# Interface edits in a minibinder against a head decoration protein

The target was the head decoration protein from Chromobacteriaceae.

Target sequence: MESLTINQTLPPQIPLVGKPDEYCETLFVGPAALPAGTILGVATLDDELAVAWHVGDDPLAFVLGVTRHALPAADAGVTSREVGTVAGDCLVALDTLPELQAAQVSAPAKYRHVYRQLSARGIRITERAGD

Starting binder sequence: SRRFRRRARVRVYQALLEIEREFYLELKDEGGYSEKELDNFYDDQIDLIDDKMQKLADAGPESDEEVEELKEELKEELREELEELKEEYREAHQ

This is the structural model for those sequences.
């Protein structure tokens, strides 16, 4: 029987073009579920937990990374846990980052803020996958 | 190296964003500004930071010492420009 165990792979992940050469950071987050393509950041560089940015929020001061894989909600009692982020030189399609895509229309200044911080980390946004 | 240049970009950008956050929150906390006014202020601050990041790229520092020196110079320039920008917004708001 040829069986590829699907449950070993994480649930949906954002596709990356190229291979990220460097994985910059493990971040700490709270227990809430995080979809793949979640933009994580902090209000100050002293903050211990990164939070998901949503387009309706105030501008996020510091963008720290993007989740590659969905992270399910943590078990009860967990207040802090690690998540790996995309931080290498790579291309990411805009439509895999739904909050950023929404911001392009509804909040252009927030879009530019996040886009440029991702770009400074080597995460480049493309409107066409594979470019 | 490309890894060095990326780390330098992030280090300088974060230092400039700390200053931008200071000025943004100061104006926001004064109260009375519309969301449009605050969005415009934010956009103008980001444009200034982009100018500073272009200067970093053009200078091409090759050592941690050169990066640190340029970072401090760019921070001082940004503070001066943000003070002027902040006053422009206060005067226009009166």
């Amino acid at each position: 029987m040829e069986s590829l165990t699907i449950n070993q792979t994480l649930p949906p992940q954002i596709p990356l073009v190229g291979k990220p050469d460097e994985y910059c950071e493990t971040l700490f987050v709270g227990p809430a579920a995080l979809p793949a393509g979640t933009i994580l950041g902090v209000a100050t560089l002293d903050d211990e937990l990164a939070v998901a940015w949503h387009v309706g929020d105030d501008p996020l001061a510091f963008v720290l990374g993007v989740t590659r894989h969905a992270l399910p909600a943590a078990d009860a009692g967990v207040t802090s846990r690690e998540v790996g982020t995309v931080a290498g030189d790579c291309l990411v399609a805009l439509d895999t980052l739904p909050e950023l895509q929404a911001a392009q229309v509804s909040a252009p200044a927030k879009y530019r803020h996040v886009y440029r911080q991702l770009s400074a980390r080597g995460i480049r946004i493309t409107e066409r996958a594979g470019d | 190296s490309r890894r060095f240049r990326r780390r330098a970009r992030v280090r300088v950008y974060q230092a400039l964003l700390e200053i931008e956050r200071e000025f943004y929150l100061e104006l926001k906390d004064e109260g009375g500004y519309s969301e449009k006014e605050l969005d415009n202020f934010y956009d103008d601050q980001i444009d200034l930071i982009d100018d500073k990041m272009q200067k970093l790229a053009d200078a091409g520092p090759e050592s941690d010492e050169e990066v640190e020196e340029l970072k401090e110079e760019l921070k001082e320039e940004l503070r001066e420009e943000l003070e002027e920008l902040k006053e422009e917004y206060r005067e226009a708001h009166q």

All structures and binding outcomes described here were predicted computationally, and none was measured in an experiment.

## Contacts along the target helix and around target F62

Step 1 made the edit D50Q in helix 2 of the binder, where D50 packed against target R116 and formed a salt bridge with it. Predicted binding was weaker than in the starting design, which remained the running best. The variant could not be placed reliably on the target. Glutamine can form hydrogen bonds but has no charge, so the loss of the ion pair was the likely cause.

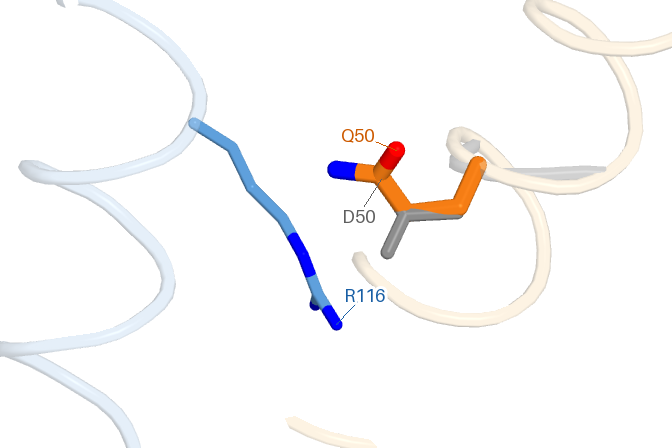
D50Q beside target R116, with the variant laid onto the earlier design's pose (old side chain gray, new side chain orange, target residues blue). Throughout, dashed lines are the polar contacts of just the one model drawn; some don't hold up in repeat predictions, and the text doesn't count them.

Step 2 introduced Q14R in binder helix 1, where Q14 lay against target L45. Versus the running best, the variant was predicted to be the weaker binder and was dropped. Its position on the target was uncertain. A longer, positively charged side chain may have been a poor partner for the nonpolar leucine.

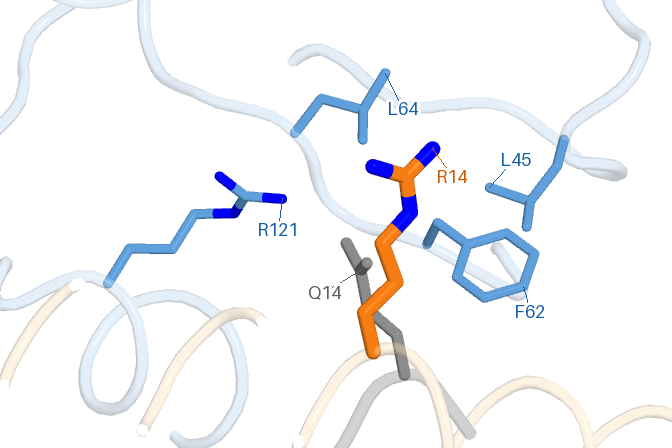
Q14R with target L45, F62, L64 and R121.

Step 3 combined R6L/I46V. Binder R6, in helix 1, formed a salt bridge with target D89 and packed against target R121, while binder I46, in helix 2, rested on target R116. The predicted effect on binding was unfavorable, and neither edit was kept. L6 only grazed target D89, A120, R121 and G122, and V46 hardly reached target R112 and R116. Elsewhere, binder L17 gained contact with target H113, and binder E18 lost contact with target L45. Either the missing salt bridge or the looser packing could have been responsible.

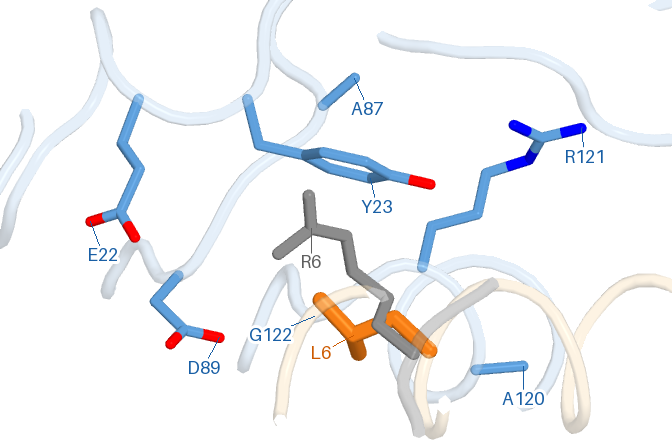
R6L with nearby target residues, including D89, A120, R121 and G122.

Step 4 tested R21Y in binder helix 1, where the arginine packed against target A61. The modelled association was weaker than in the running best, so R21 stayed. The tyrosine still packed against A61, and the contacts did not explain the decline.

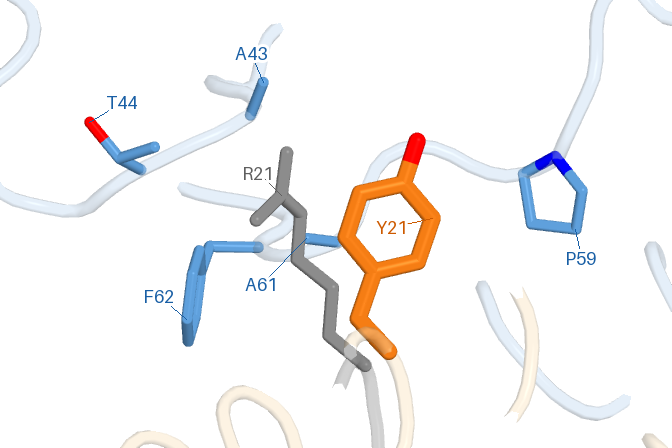
R21Y with target A43, T44, P59, A61 and F62.

Step 5 made two edits in binder helix 1, V10F/Y13R. V10 had touched target R121, and Y13 had lain across R116, Q117 and A120 of the target helix. The variant was predicted to be a far weaker binder than the running best and was discarded. No dependable bound arrangement emerged. Phenylalanine may have crowded the site, or arginine may have been repelled by the target's own arginines, but this step could not separate the two.

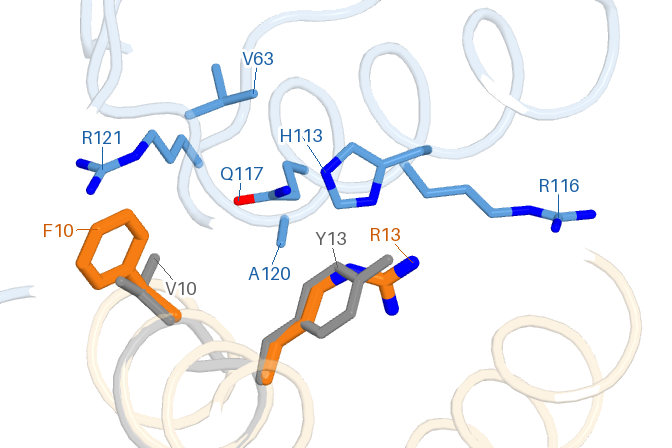
V10F/Y13R laid onto the earlier design's pose, with target residues including R116, Q117, A120 and R121.

Step 6 reversed a charge in binder helix 1 with R9E. R9 had formed a hydrogen bond to the backbone of target A120. The computed effect on binding was strongly unfavorable, and the starting design remained the running best. The variant had no well-defined placement. Arginine can donate a hydrogen bond to a backbone carbonyl and glutamate cannot, which probably contributed to the loss.

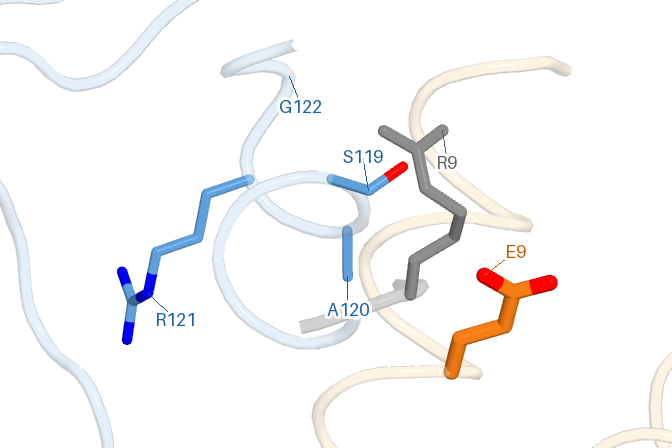
R9E with target S119, A120, R121 and G122.

## The center of the interface and its periphery

Step 7 introduced E20M in binder helix 1, where the glutamate had no persistent contact with the target. Predicted binding was stronger than in the starting design, and the variant became the running best. M20 itself only brushed target L60 and H113. Its neighbors gained more: binder L17 now packed against target H113, and binder R21 formed a salt bridge with target D58 and packed against target L60. Replacing a negative charge with a flexible, nonpolar side chain may have helped this part of the helix settle against the target loop that carries D58 and L60.

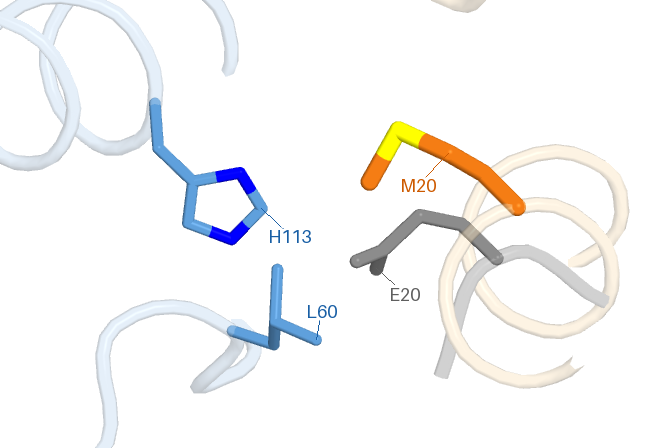
E20M with target L60 and H113.

Step 8 added V10I/Y13R to the E20M design, changing the binder valine that touched target R121 and the tyrosine that covered target R116, Q117 and A120. Versus the running best, the variant was expected to bind far more weakly and was not retained. Its bound position was unresolved. Isoleucine is a much milder replacement for valine than phenylalanine is, which pointed toward Y13R, the edit shared with step 5.

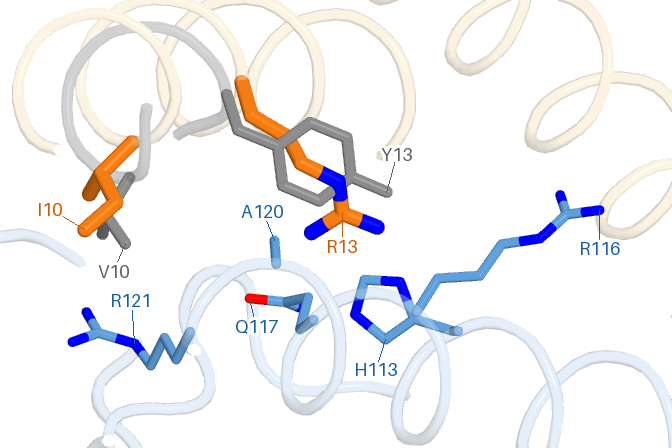
V10I/Y13R with target H113, R116, Q117, A120 and R121.

Step 9 tested Y13R alone, removing the binder's aromatic ring from target R116, Q117 and A120. The predicted effect on binding was strongly unfavorable, and Y13 stayed. Again, no reliable complex was obtained. Y13R was therefore sufficient for a large loss, leaving the effects of the edits at binder position 10 unknown. Arginine probably both gave up the ring's broad packing surface and brought positive charge close to target R116 and R121.

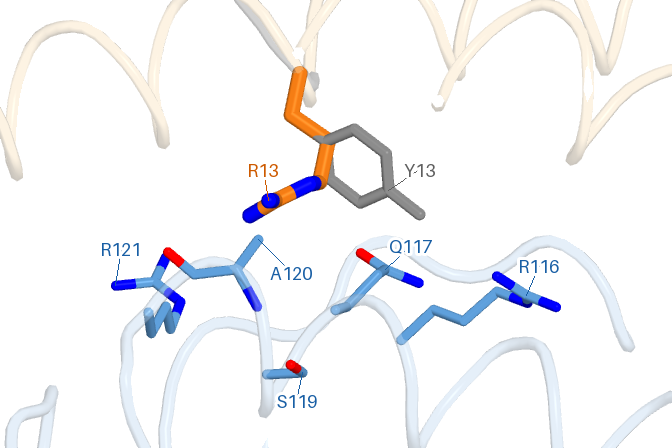
Y13R laid onto the earlier design's pose, with target R116, Q117, S119, A120 and R121.

Step 10 made the edit E37D in binder helix 2, at a residue with no lasting target contact. Modelled binding was about as strong as in the running best, and the edit was not carried forward. D37 likewise made no stable contact. Shortening a side chain outside the interface while keeping its charge presumably changed little for the target.

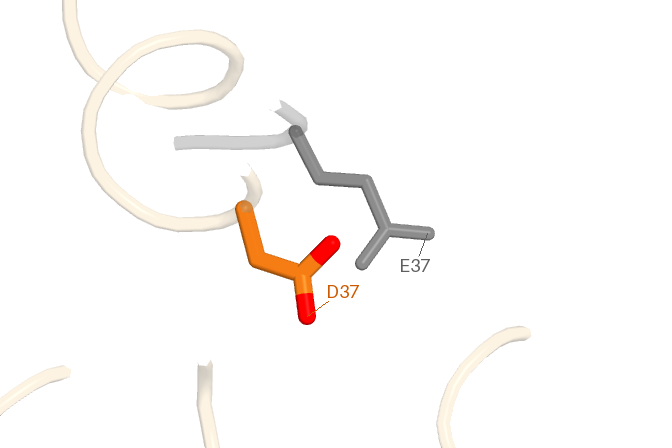
E37D, with no target residue close enough to be drawn.

## The target surface around L60 and R112

Step 11 combined R21K/Y42L. In the running best, binder R21 formed a salt bridge with target D58 and touched target L60. Binder Y42, in helix 2, packed against target L60 and H113 and formed a hydrogen bond to the histidine. The variant was predicted to be the stronger binder, making E20M/R21K/Y42L the running best.

K21 now formed a hydrogen bond to the backbone of target A43, and L42 packed against target A109 and K110. Binder D43 gained a backbone hydrogen bond with target R112, while binder I46 lost its packing against target R116. The two smaller side chains may have allowed a fit that outweighed the lost contacts, although neither edit could be credited alone.

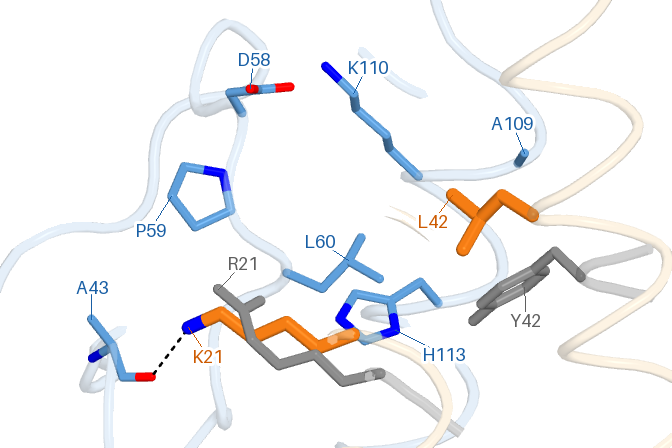
R21K/Y42L with target residues including A43, D58, L60, A109, K110 and H113.

Step 12 tested Y24H/D47V. Binder Y24, in helix 1, rested on target L60, and binder D47, in helix 2, formed a salt bridge with target R112. The computed effect on binding was strongly unfavorable, and both edits were dropped. The variant could not be positioned with confidence. Histidine offers leucine less nonpolar surface than tyrosine does, and valine cannot form an ion pair, so either edit or both may have caused the loss.

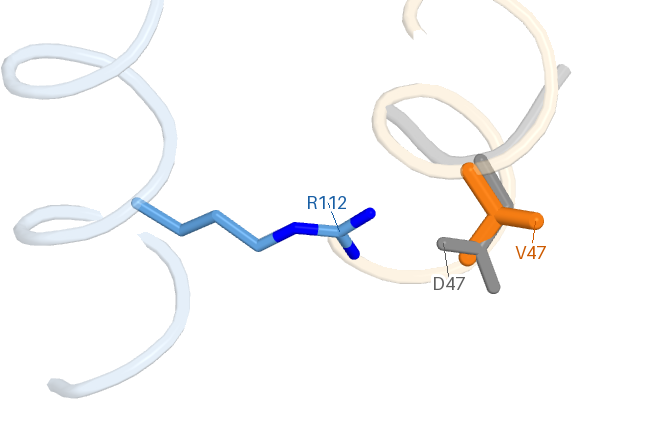
D47V beside target R112, with the variant laid onto the earlier design's pose.

## Binder helix 1 against target A120

Step 13 applied Y13R to the E20M/R21K/Y42L design, in which binder Y13 still lay across target R116, Q117 and A120. Predicted binding was far weaker than in the running best, which was retained. The variant had no clear binding position. The gains made elsewhere apparently could not offset an arginine facing this positively charged helix.

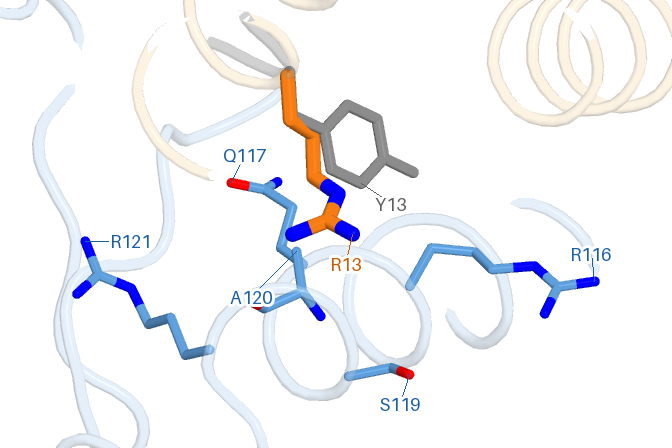
Y13R overlaid on the earlier design's pose, near target R116, Q117, S119, A120 and R121.

Step 14 made the edits R9E/E62D. Binder R9 held its hydrogen bond to the backbone of target A120, whereas E62, in a binder loop, had no consistent target contact. Versus the running best, the variant was expected to be the weaker binder and was set aside. Neither new residue made a stable contact, and binder Y13 lost its packing against target A120. The decline was smaller than in step 6, but the missing hydrogen bond was again a likely contributor.

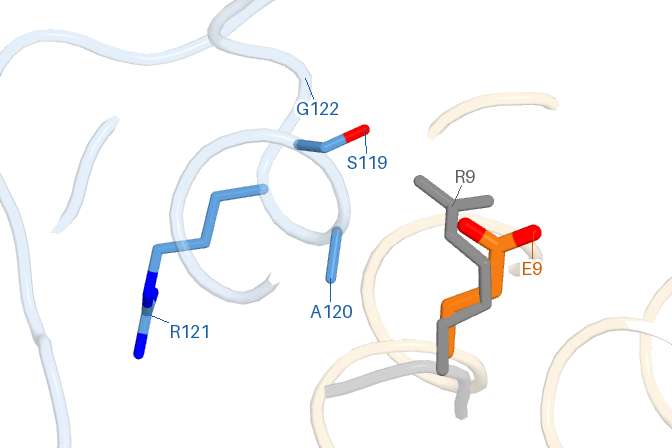
R9E near target S119, A120, R121 and G122.

Step 15 introduced R9F, putting an aromatic ring in place of the binder arginine that bonded to the backbone of target A120. The predicted effect on binding was unfavorable, and R9 was kept. F9 made only glancing contact with A120, although binder Y24 gained packing against target D58. Both an acidic and a nonpolar replacement had now fared worse, suggesting that this position benefited from a hydrogen bond donor.

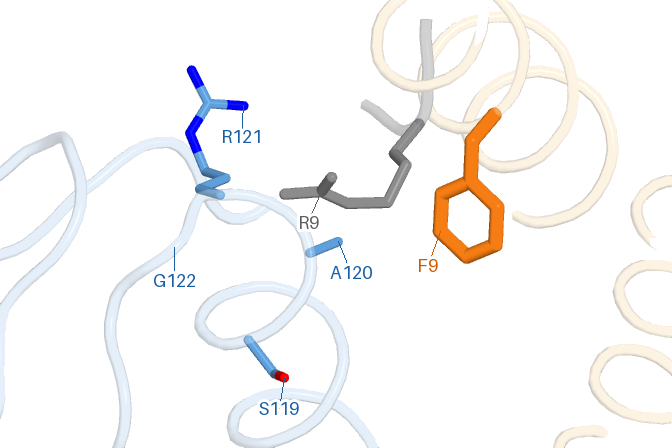
R9F with target S119, A120, R121 and G122.

Step 16 combined Y13R/L42I. Binder Y13 covered target R116, Q117 and A120, and binder L42 lay against target A109 and K110. The modelled association was far weaker than in the running best, and neither edit was kept. No trustworthy placement was found. Because Y13R alone had caused a large loss in the same design, the result revealed little about isoleucine at binder position 42.

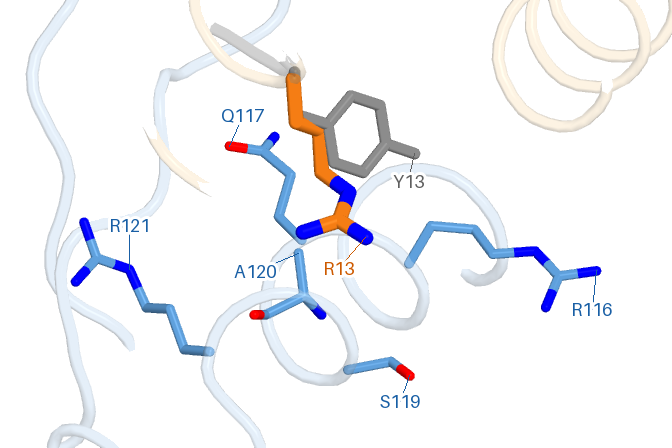
Y13R with target R116, Q117, S119, A120 and R121, shown with the variant laid onto the earlier design's pose.

## Target F62 and the adjoining loop

Step 17 tested L17T in binder helix 1, where the leucine packed against target F62 and Q117. The variant was predicted to be a weaker binder than the running best, so L17 stayed. T17 kept contact with target F62 and touched target H113 in place of Q117. The shorter, more polar threonine probably filled the space between the target's strand and helix less well.

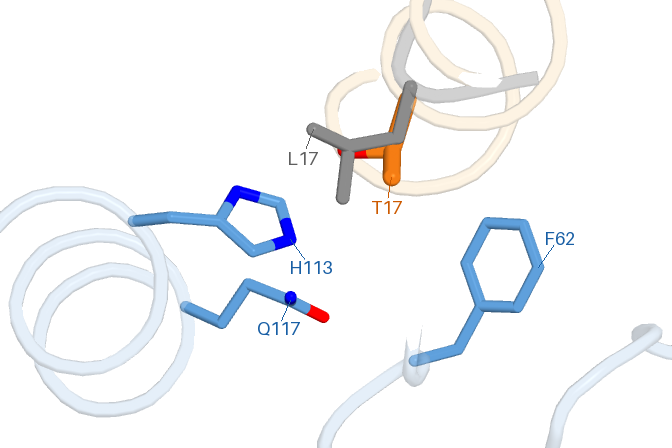
L17T with target F62, H113 and Q117.

Step 18 made the edit L25Y in binder helix 1, where the leucine had no sustained contact with the target. The predicted effect on binding was favorable, and the variant became the running best. Y25 packed against target P59 and formed hydrogen bonds to target D58 and the backbone of target L60. Binder K21 also gained a hydrogen bond to the L60 backbone and packing against target F62. Tyrosine probably reached a loop that leucine could not, offering a ring to the proline and a hydroxyl to the polar groups around it.

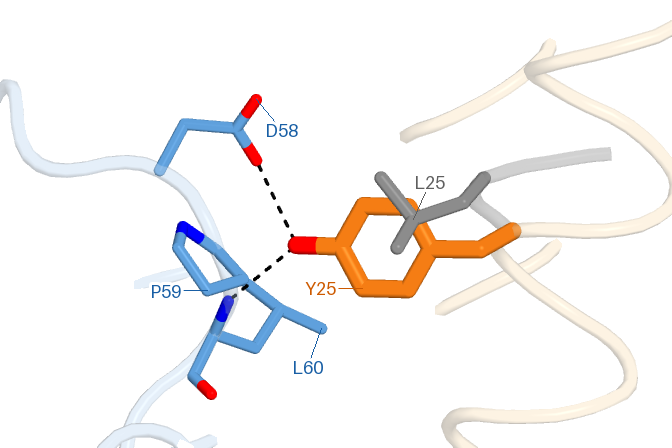
L25Y with target D58, P59 and L60.

## The interface as a whole

The best design overall carried E20M/R21K/L25Y/Y42L. It was predicted to bind far better than the starting design, and its interface was modelled with confidence.

Final binder sequence: SRRFRRRARVRVYQALLEIMKEFYYELKDEGGYSEKELDNFLDDQIDLIDDKMQKLADAGPESDEEVEELKEELKEELREELEELKEEYREAHQ

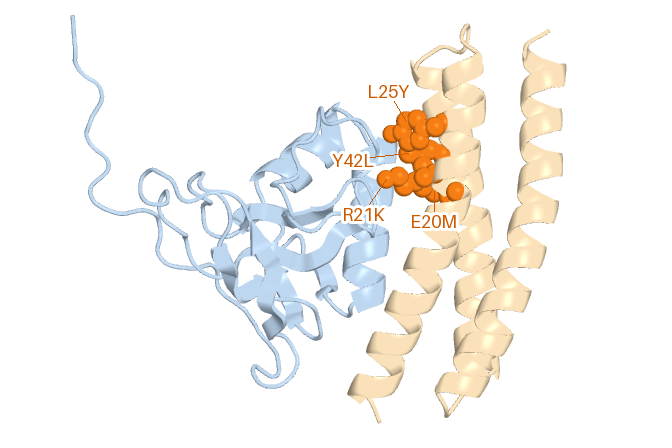
The whole final complex, with the target in pale blue, the binder in pale orange and the side chains that differ from the start as orange spheres.

Against the arginine-rich target helix, the predictions favored a binder that combined aromatic packing with negative charge. Binder Y13 covered target R116, Q117 and A120, while binder D43, D47 and D50 formed salt bridges with target R112, and D50 also paired with target R116. Near the end of that helix, the favored design kept a hydrogen bond donor at binder position 9 for the target A120 backbone, a valine at position 10 against target R121, and an arginine at position 6 for target D89.

Around target F62 and the D58–L60 loop, the predictions favored nonpolar bulk together with well-placed hydrogen bonds. On the binder, this meant leucine at position 17, methionine rather than glutamate at 20, and tyrosine at 25. Lysine at 21 and leucine at 42 were favored as a pair. Positions 20 and 25 had no stable target contact before they were edited, so the rim of the interface offered room for predicted gains.

The clearest thing to avoid, according to the predictions, was arginine at binder position 13. They also disfavored removing the donor at binder position 9, neutralizing position 50, and placing arginine at 14, threonine at 17 or tyrosine at 21. R6L/I46V and Y24H/D47V were tested only as pairs, and both were disfavored, each having removed a salt bridge while shrinking a packing side chain.